Student: A leucine sits in a loop just past one of the target's strands, with an arginine close by on either side. That is the site on the head-tail adaptor protein from Jiella, and the design is a 74-residue minibinder.

The target sequence: MAEAGLLNERIAFDEKVATQGEGGGTVSGFAEQFVVAARRRYLRGGEGVQAARLEGRQPVVLTIRRSSQSQGITPEWRARDARSGVVYEIRSVEPSEDRRDLDLLCEVENP

The starting design: HNAEPLTEDERRDLRRLLMRAARRAIDIGERAGGPDSRFQALFYEFYRRYLAAQSRGDYEELRRVRDAFEALLQ

Predicted complex (target, then binder):
């Protein structure tokens, strides 16, 4: 269970949407649905973590409260740090053990 | 040889195994604060395999990675 003081990041969740491109084809885009407080945890460690970062993919777990808003999140959505603009791809959404929270396995592409 | 795309149940199982393994790897790193554990080393290896298989649509490798994560969590 994540205490409220640990939810100190602001994360936007954007729904994947289809729009029409200039050529008349379908183009995927994202529409912001809500912004919530979140806890963000990166894998920490030595050489293994550095090797993963050198491949440009860093796993991160985001924890948010379960709510009517967050229940709609799917892996096709994206998460985005509302302050920095860093985008996270969502790989998995699972309830926490006490089911009051959702844990999201995400990854960030290294700049 | 199972070259078909993963079923929804298989995708769900893989997502759940990934999350469980990631949570444990993070918990280990937070407690240790130092060099990688054997669990973390295997997690990174299997996660790298997962990303490569996903990128190229290698469904048999995705199933092997699922089994690897399952074994890691035993």

How do they meet?

Tutor: The structures and all effects on binding are computed, not measured, and reflect how a prediction judges the interface. That leucine, the target's L43, meets both of the binder's contacting helices. The first helix lies across the target's strands, from R41 and V61 to E94, D103 and L105, while the second reaches P59 and E107. Each step is compared with the parent sequence, the best design up to then.

Student: What comes of I to L at position 26, in the first helix, with L to V at position 51, in the second?

Tutor: The pair scores above the starting design and becomes the parent sequence. Binder L26 keeps the isoleucine's contacts with target R41, L43 and V61 but loses Y42. Where L51 rested against target E107, the smaller V51 only grazes E107 and R91. Binder Y44 gains target P59, while several contacts disappear, including binder D27's salt bridge to R41. These changes don't readily explain the gain, and neither replacement can be credited alone.

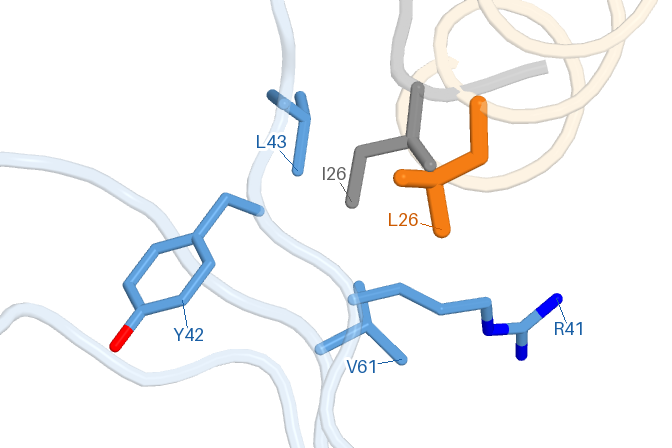
I to L at position 26 beside target R41, Y42, L43 and V61, with the old side chain gray, the new one orange and target residues blue. In every panel, a dashed line is a polar contact in that particular model; the description keeps to bonds found in a majority of the models.

Student: And R to N at position 16 with R to Y at position 23, both in the first helix?

Tutor: That scores far below the parent sequence. Binder R16 lay against target E94, which N16 hardly reaches. Binder R23 had a salt bridge to target D103 and a hydrogen bond to the P95 backbone; Y23 hydrogen-bonds to D103 but loses both of those. Removing positive charge opposite an acidic patch is a plausible cause.

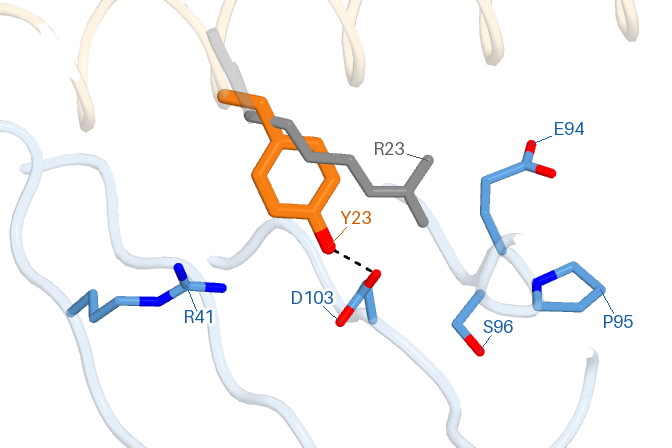
R to Y at position 23, with target E94, P95 and D103.

Student: What does L to Q at position 26 do?

Tutor: It also scores far below the parent sequence. The glutamine still touches target R41, L43 and V61, and even adds a hydrogen bond to the R41 backbone, while binder Y47 loses its packing against target E107. Burying a polar amide beside L43 and V61 probably costs more than that bond repays.

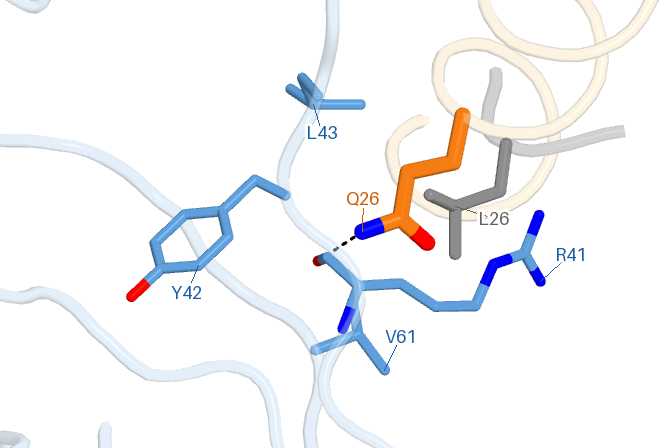
L to Q at position 26, among target R41, Y42, L43 and V61.

Student: How about R to Y at position 15, in the first helix?

Tutor: This step scores below the parent sequence. Binder R15 only brushed target S92 and E94. The tyrosine settles against S92, and binder A22 gains target L43, but binder R23 loses its bond to the P95 backbone. That loss, or the missing charge near E94, may outweigh the added packing.

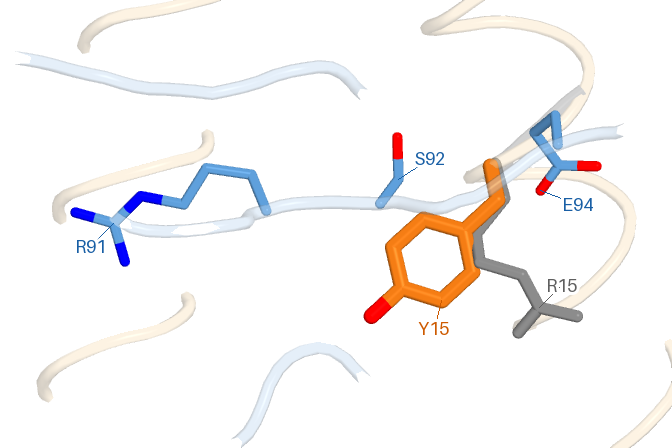
R to Y at position 15, near target R91, S92 and E94.

Student: Suppose A to S at position 22, also in that helix, accompanies L to Q at position 26.

Tutor: The result scores far below the parent sequence, and the binder cannot be placed with confidence. Binder A22 lay at the fringe of target L43, V61 and L105, so both replacements add polarity near hydrophobic side chains. The glutamine was already costly alone, which leaves the serine's share uncertain.

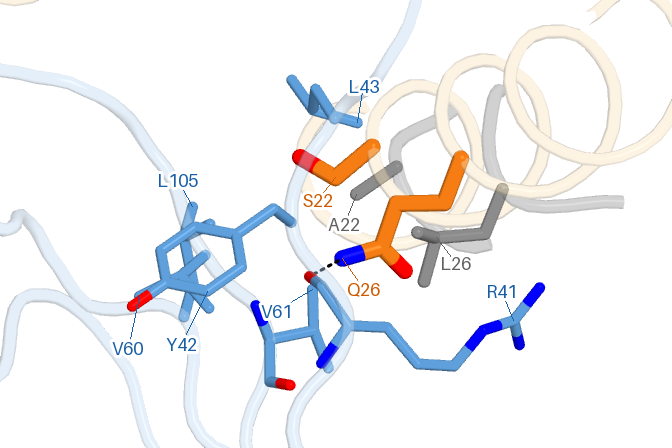
L to Q at position 26 and A to S at position 22, with target R41, L43, V61 and L105.

Student: What about G to E at position 34, in a loop, with R to K at position 48, in the second helix?

Tutor: They score about level with the parent sequence, which stays in place. Position 34 has no lasting target contact either way. Binder K48 forms the same salt bridge to target E55 as the arginine did, so either positive side chain seems to serve.

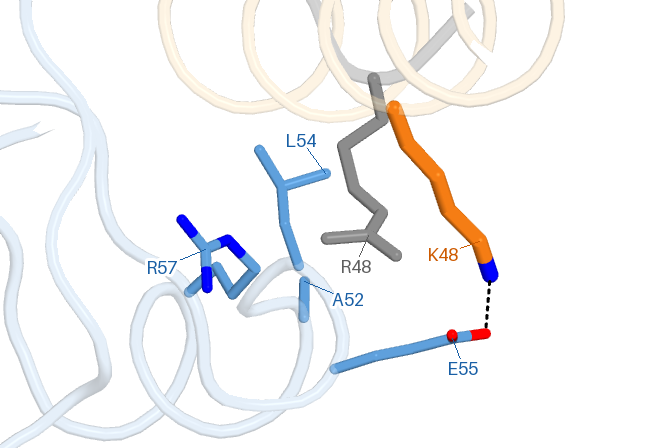
R to K at position 48, with target A52, E55 and R57.

Student: And Y to F at position 47, in the second helix?

Tutor: This scores above the parent sequence and is carried forward. The tyrosine lay against target P59 and E107 and hydrogen-bonded to E107. Phenylalanine gives up that bond but keeps both neighbors and adds target R91 and L105. Binder A22 also gains L105, and V51 gains E107. Without its hydroxyl, the ring apparently sits better among proline, leucine and the carbon stems of the charged residues.

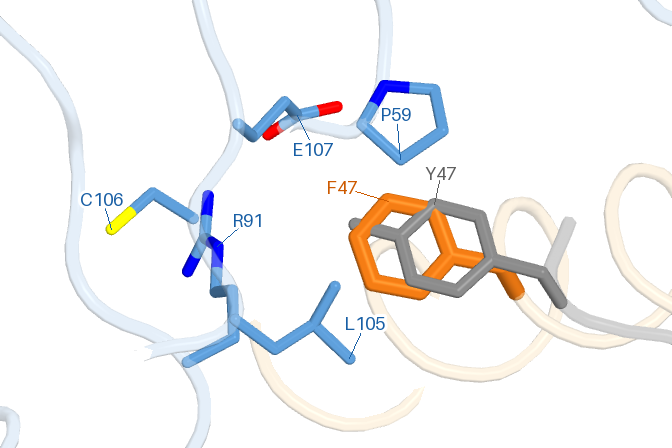
Y to F at position 47, with target P59, R91, L105 and E107.

Student: In the same helix, how do F to H at position 43 and Y to F at position 44 fare?

Tutor: They score much the same as the parent sequence and are not kept. Binder H43 retains target L43 but loses P59. Binder F44 keeps P59, trading Q58 and a hydrogen bond to the R57 backbone for contact with target R44. Around target R91, binder F47 and V51 withdraw as Y50 moves in. The gains and losses may simply balance.

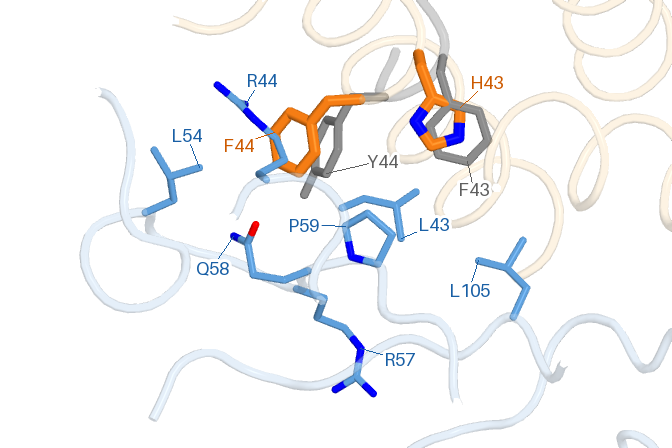
Y to F at position 44 and F to H at position 43, with target L43, R44, R57 and P59.

Student: What happens with R to Y at position 15 plus F to Q at position 47?

Tutor: The combination scores far below the parent sequence. The binder shifts on the target. Its Q47 touches target L43 and P59, abandoning R91, L105 and E107. Binder Y15 lies against R91 and L105, where the arginine had bonded to the S92 backbone, and binder M19 slides from S92 and E94 to V61. The tyrosine was unfavorable alone in an earlier parent sequence, but losing the ring at 47 probably adds to the damage.

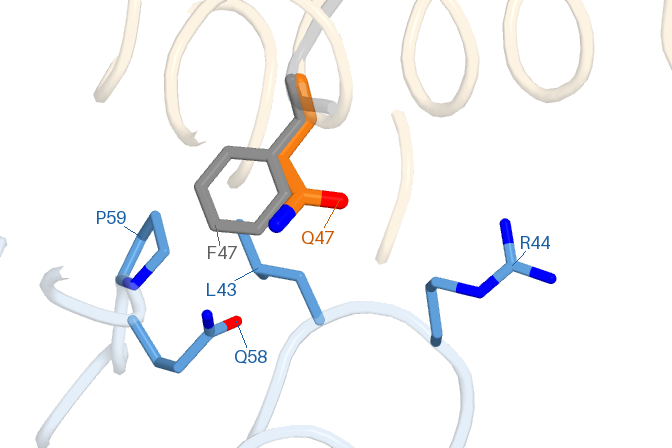
F to Q at position 47, with the old binder laid onto the new pose and target L43, R44, Q58 and P59 drawn.

Student: And A to E at position 41, in the second helix?

Tutor: It scores on a par with the parent sequence, so it is left behind. Neither side chain makes a consistent target contact, which probably explains why the charge matters little.

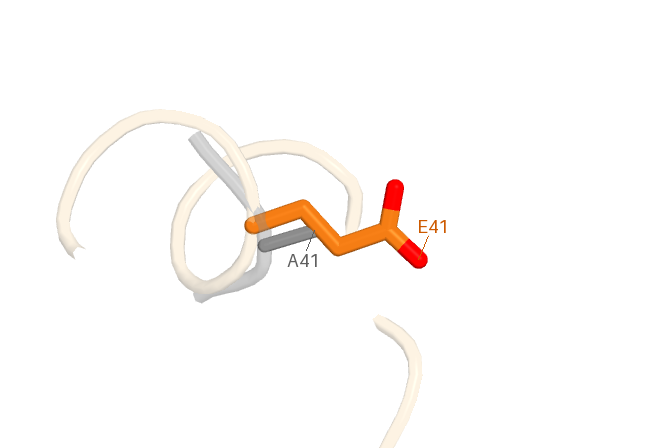
A to E at position 41, with no target residue close enough to be drawn.

Student: Back in the first helix, what about R to I at position 16 with L to F at position 18?

Tutor: Together they score far below the parent sequence. Position 16 just skims target E94 before and after. Binder F18 presses against target L105, which the leucine scarcely reached, while binder F47 loses L105 and R91, and V51 loses R91. The new ring may crowd F47 out, though the lost charge at 16 could also contribute.

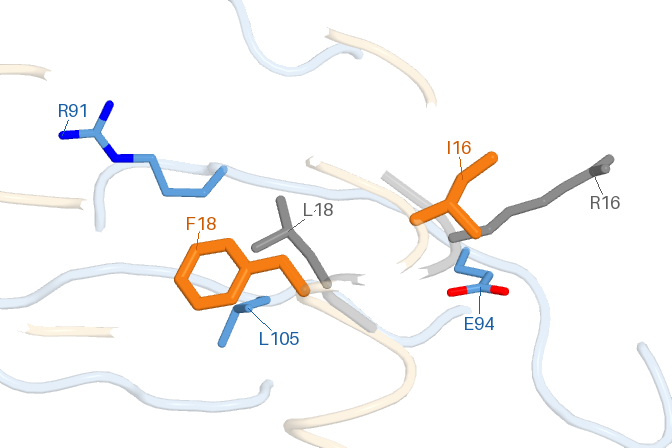
L to F at position 18 and R to I at position 16, with target R91, E94 and L105.

Student: What does Q to I at position 40, in the second helix, do?

Tutor: It scores about even with the parent sequence and is not retained. The glutamine only grazed target L43 and R44, and the isoleucine finds no regular partner, though binder Y44 picks up L43. There seems to have been little to lose.

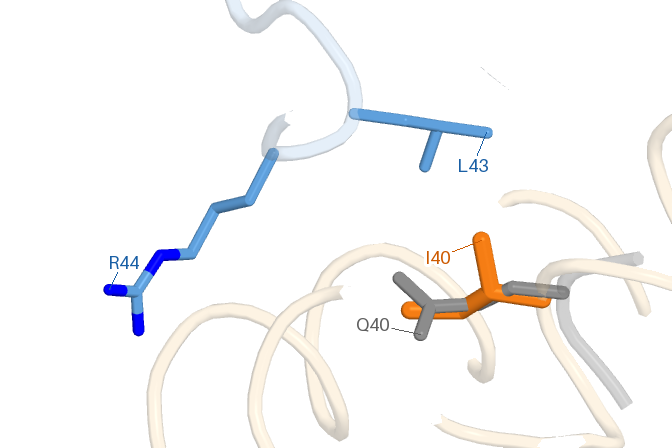
Q to I at position 40, near target L43 and R44.

Student: How about A to K at position 22 with R to K at position 23?

Tutor: Those score far below the parent sequence, with no reliable placement of the binder. Binder A22 fitted against target L105, where a long, charged lysine is probably hard to accommodate. Lysine at 23 keeps the charge but may not reproduce arginine's bonds to target D103 and the P95 backbone. Either could be responsible.

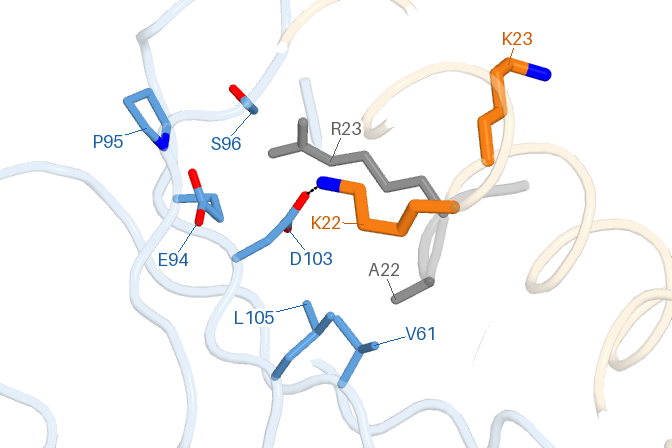
A to K at position 22 and R to K at position 23, with target V61, P95, D103 and L105.

Student: And L to H at position 26 with Y to E at position 50, in the second helix?

Tutor: This pair scores far below the parent sequence. Binder H26 keeps the leucine's neighbors, adds target Y42 and hydrogen-bonds to the R41 and L43 backbones. Position 50 stays at the edge of target R91, which binder F47 loses. As with glutamine, polarity at 26 may be the trouble despite the new bonds, but the glutamate's effect cannot be separated.

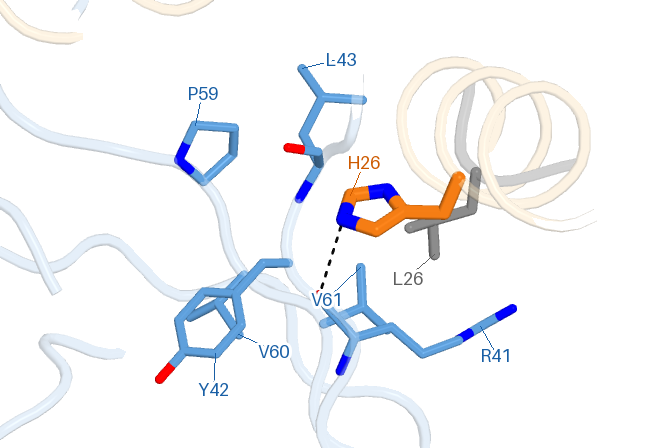
L to H at position 26, among target R41, Y42, L43 and V61.

Student: What comes of Y to E at position 44 with F to D at position 47?

Tutor: The design scores far below the parent sequence, and its position on the target becomes uncertain. Both binder rings covered target P59, with Y44 also bonding to the R57 backbone and F47 reaching R91, L105 and E107. Acids probably cover that surface poorly, and D47 may be repelled by E107.

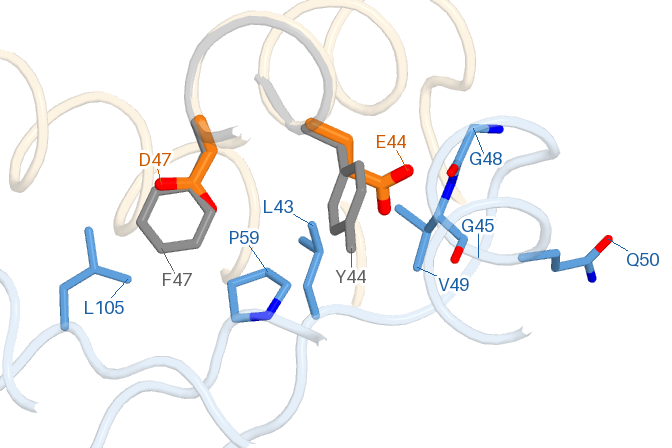
F to D at position 47 and Y to E at position 44, laid onto the earlier design's pose, with target L43, P59 and L105.

Student: And L to F at position 26 with Q to I at position 40?

Tutor: That scores above the parent sequence and takes its place. Binder F26 keeps target R41, L43 and V61 and extends to Y42, P59 and V60. Binder I40 now rests against L43, which the glutamine only brushed. Binder D27 regains its salt bridge to R41 and Y50 bonds to the target's R91 backbone, although binder M19 loses L104 and F43 loses P59. Since isoleucine at 40 changed little alone, the larger nonpolar ring probably drives the gain, perhaps with its help.

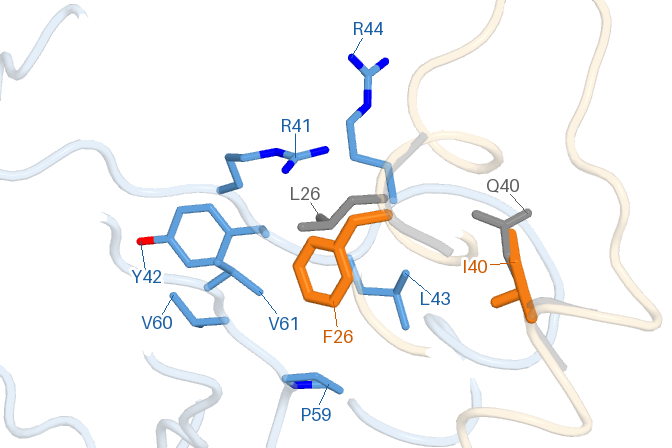
L to F at position 26 and Q to I at position 40, with target R41, Y42, L43, P59, V60 and V61.

Student: Which design is best overall?

Tutor: That last one, carrying F26, I40, F47 and V51. It scores far above the start, and its predicted interface is confident.

The final sequence: HNAEPLTEDERRDLRRLLMRAARRAFDIGERAGGPDSRFIALFYEFFRRYVAAQSRGDYEELRRVRDAFEALLQ

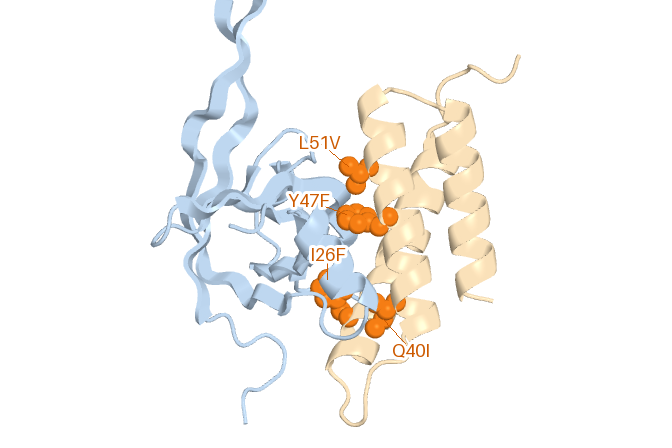
The whole final complex, with the target pale blue, the binder pale orange and side chains that differ from the start as orange spheres.

Student: So what does this target want from a binder?

Tutor: The predictions favor a nonpolar center, with phenylalanine at binder position 26 against target L43, P59 and V61, and another at 47 against P59, R91, L105 and E107. The best design surrounds them with L18, M19 and a small A22 on target L105, I40 and F43 on target L43, a ring at 44 over P59, and V51 beside R91 and E107.

At the rim, they favor keeping complementary charges: binder R15 by target E94, R23 by D103, arginine or lysine at 48 by E55, and D27 and E30 by R41. Binder positions 34 and 41 appear tolerant.

They disfavor tyrosine at 15 and polar side chains at 26 or 47, even ones that form hydrogen bonds. On the weaker evidence of paired replacements, they also argue against a polar residue at 22, extra bulk at 18, and giving up the arginines at 16 and 23.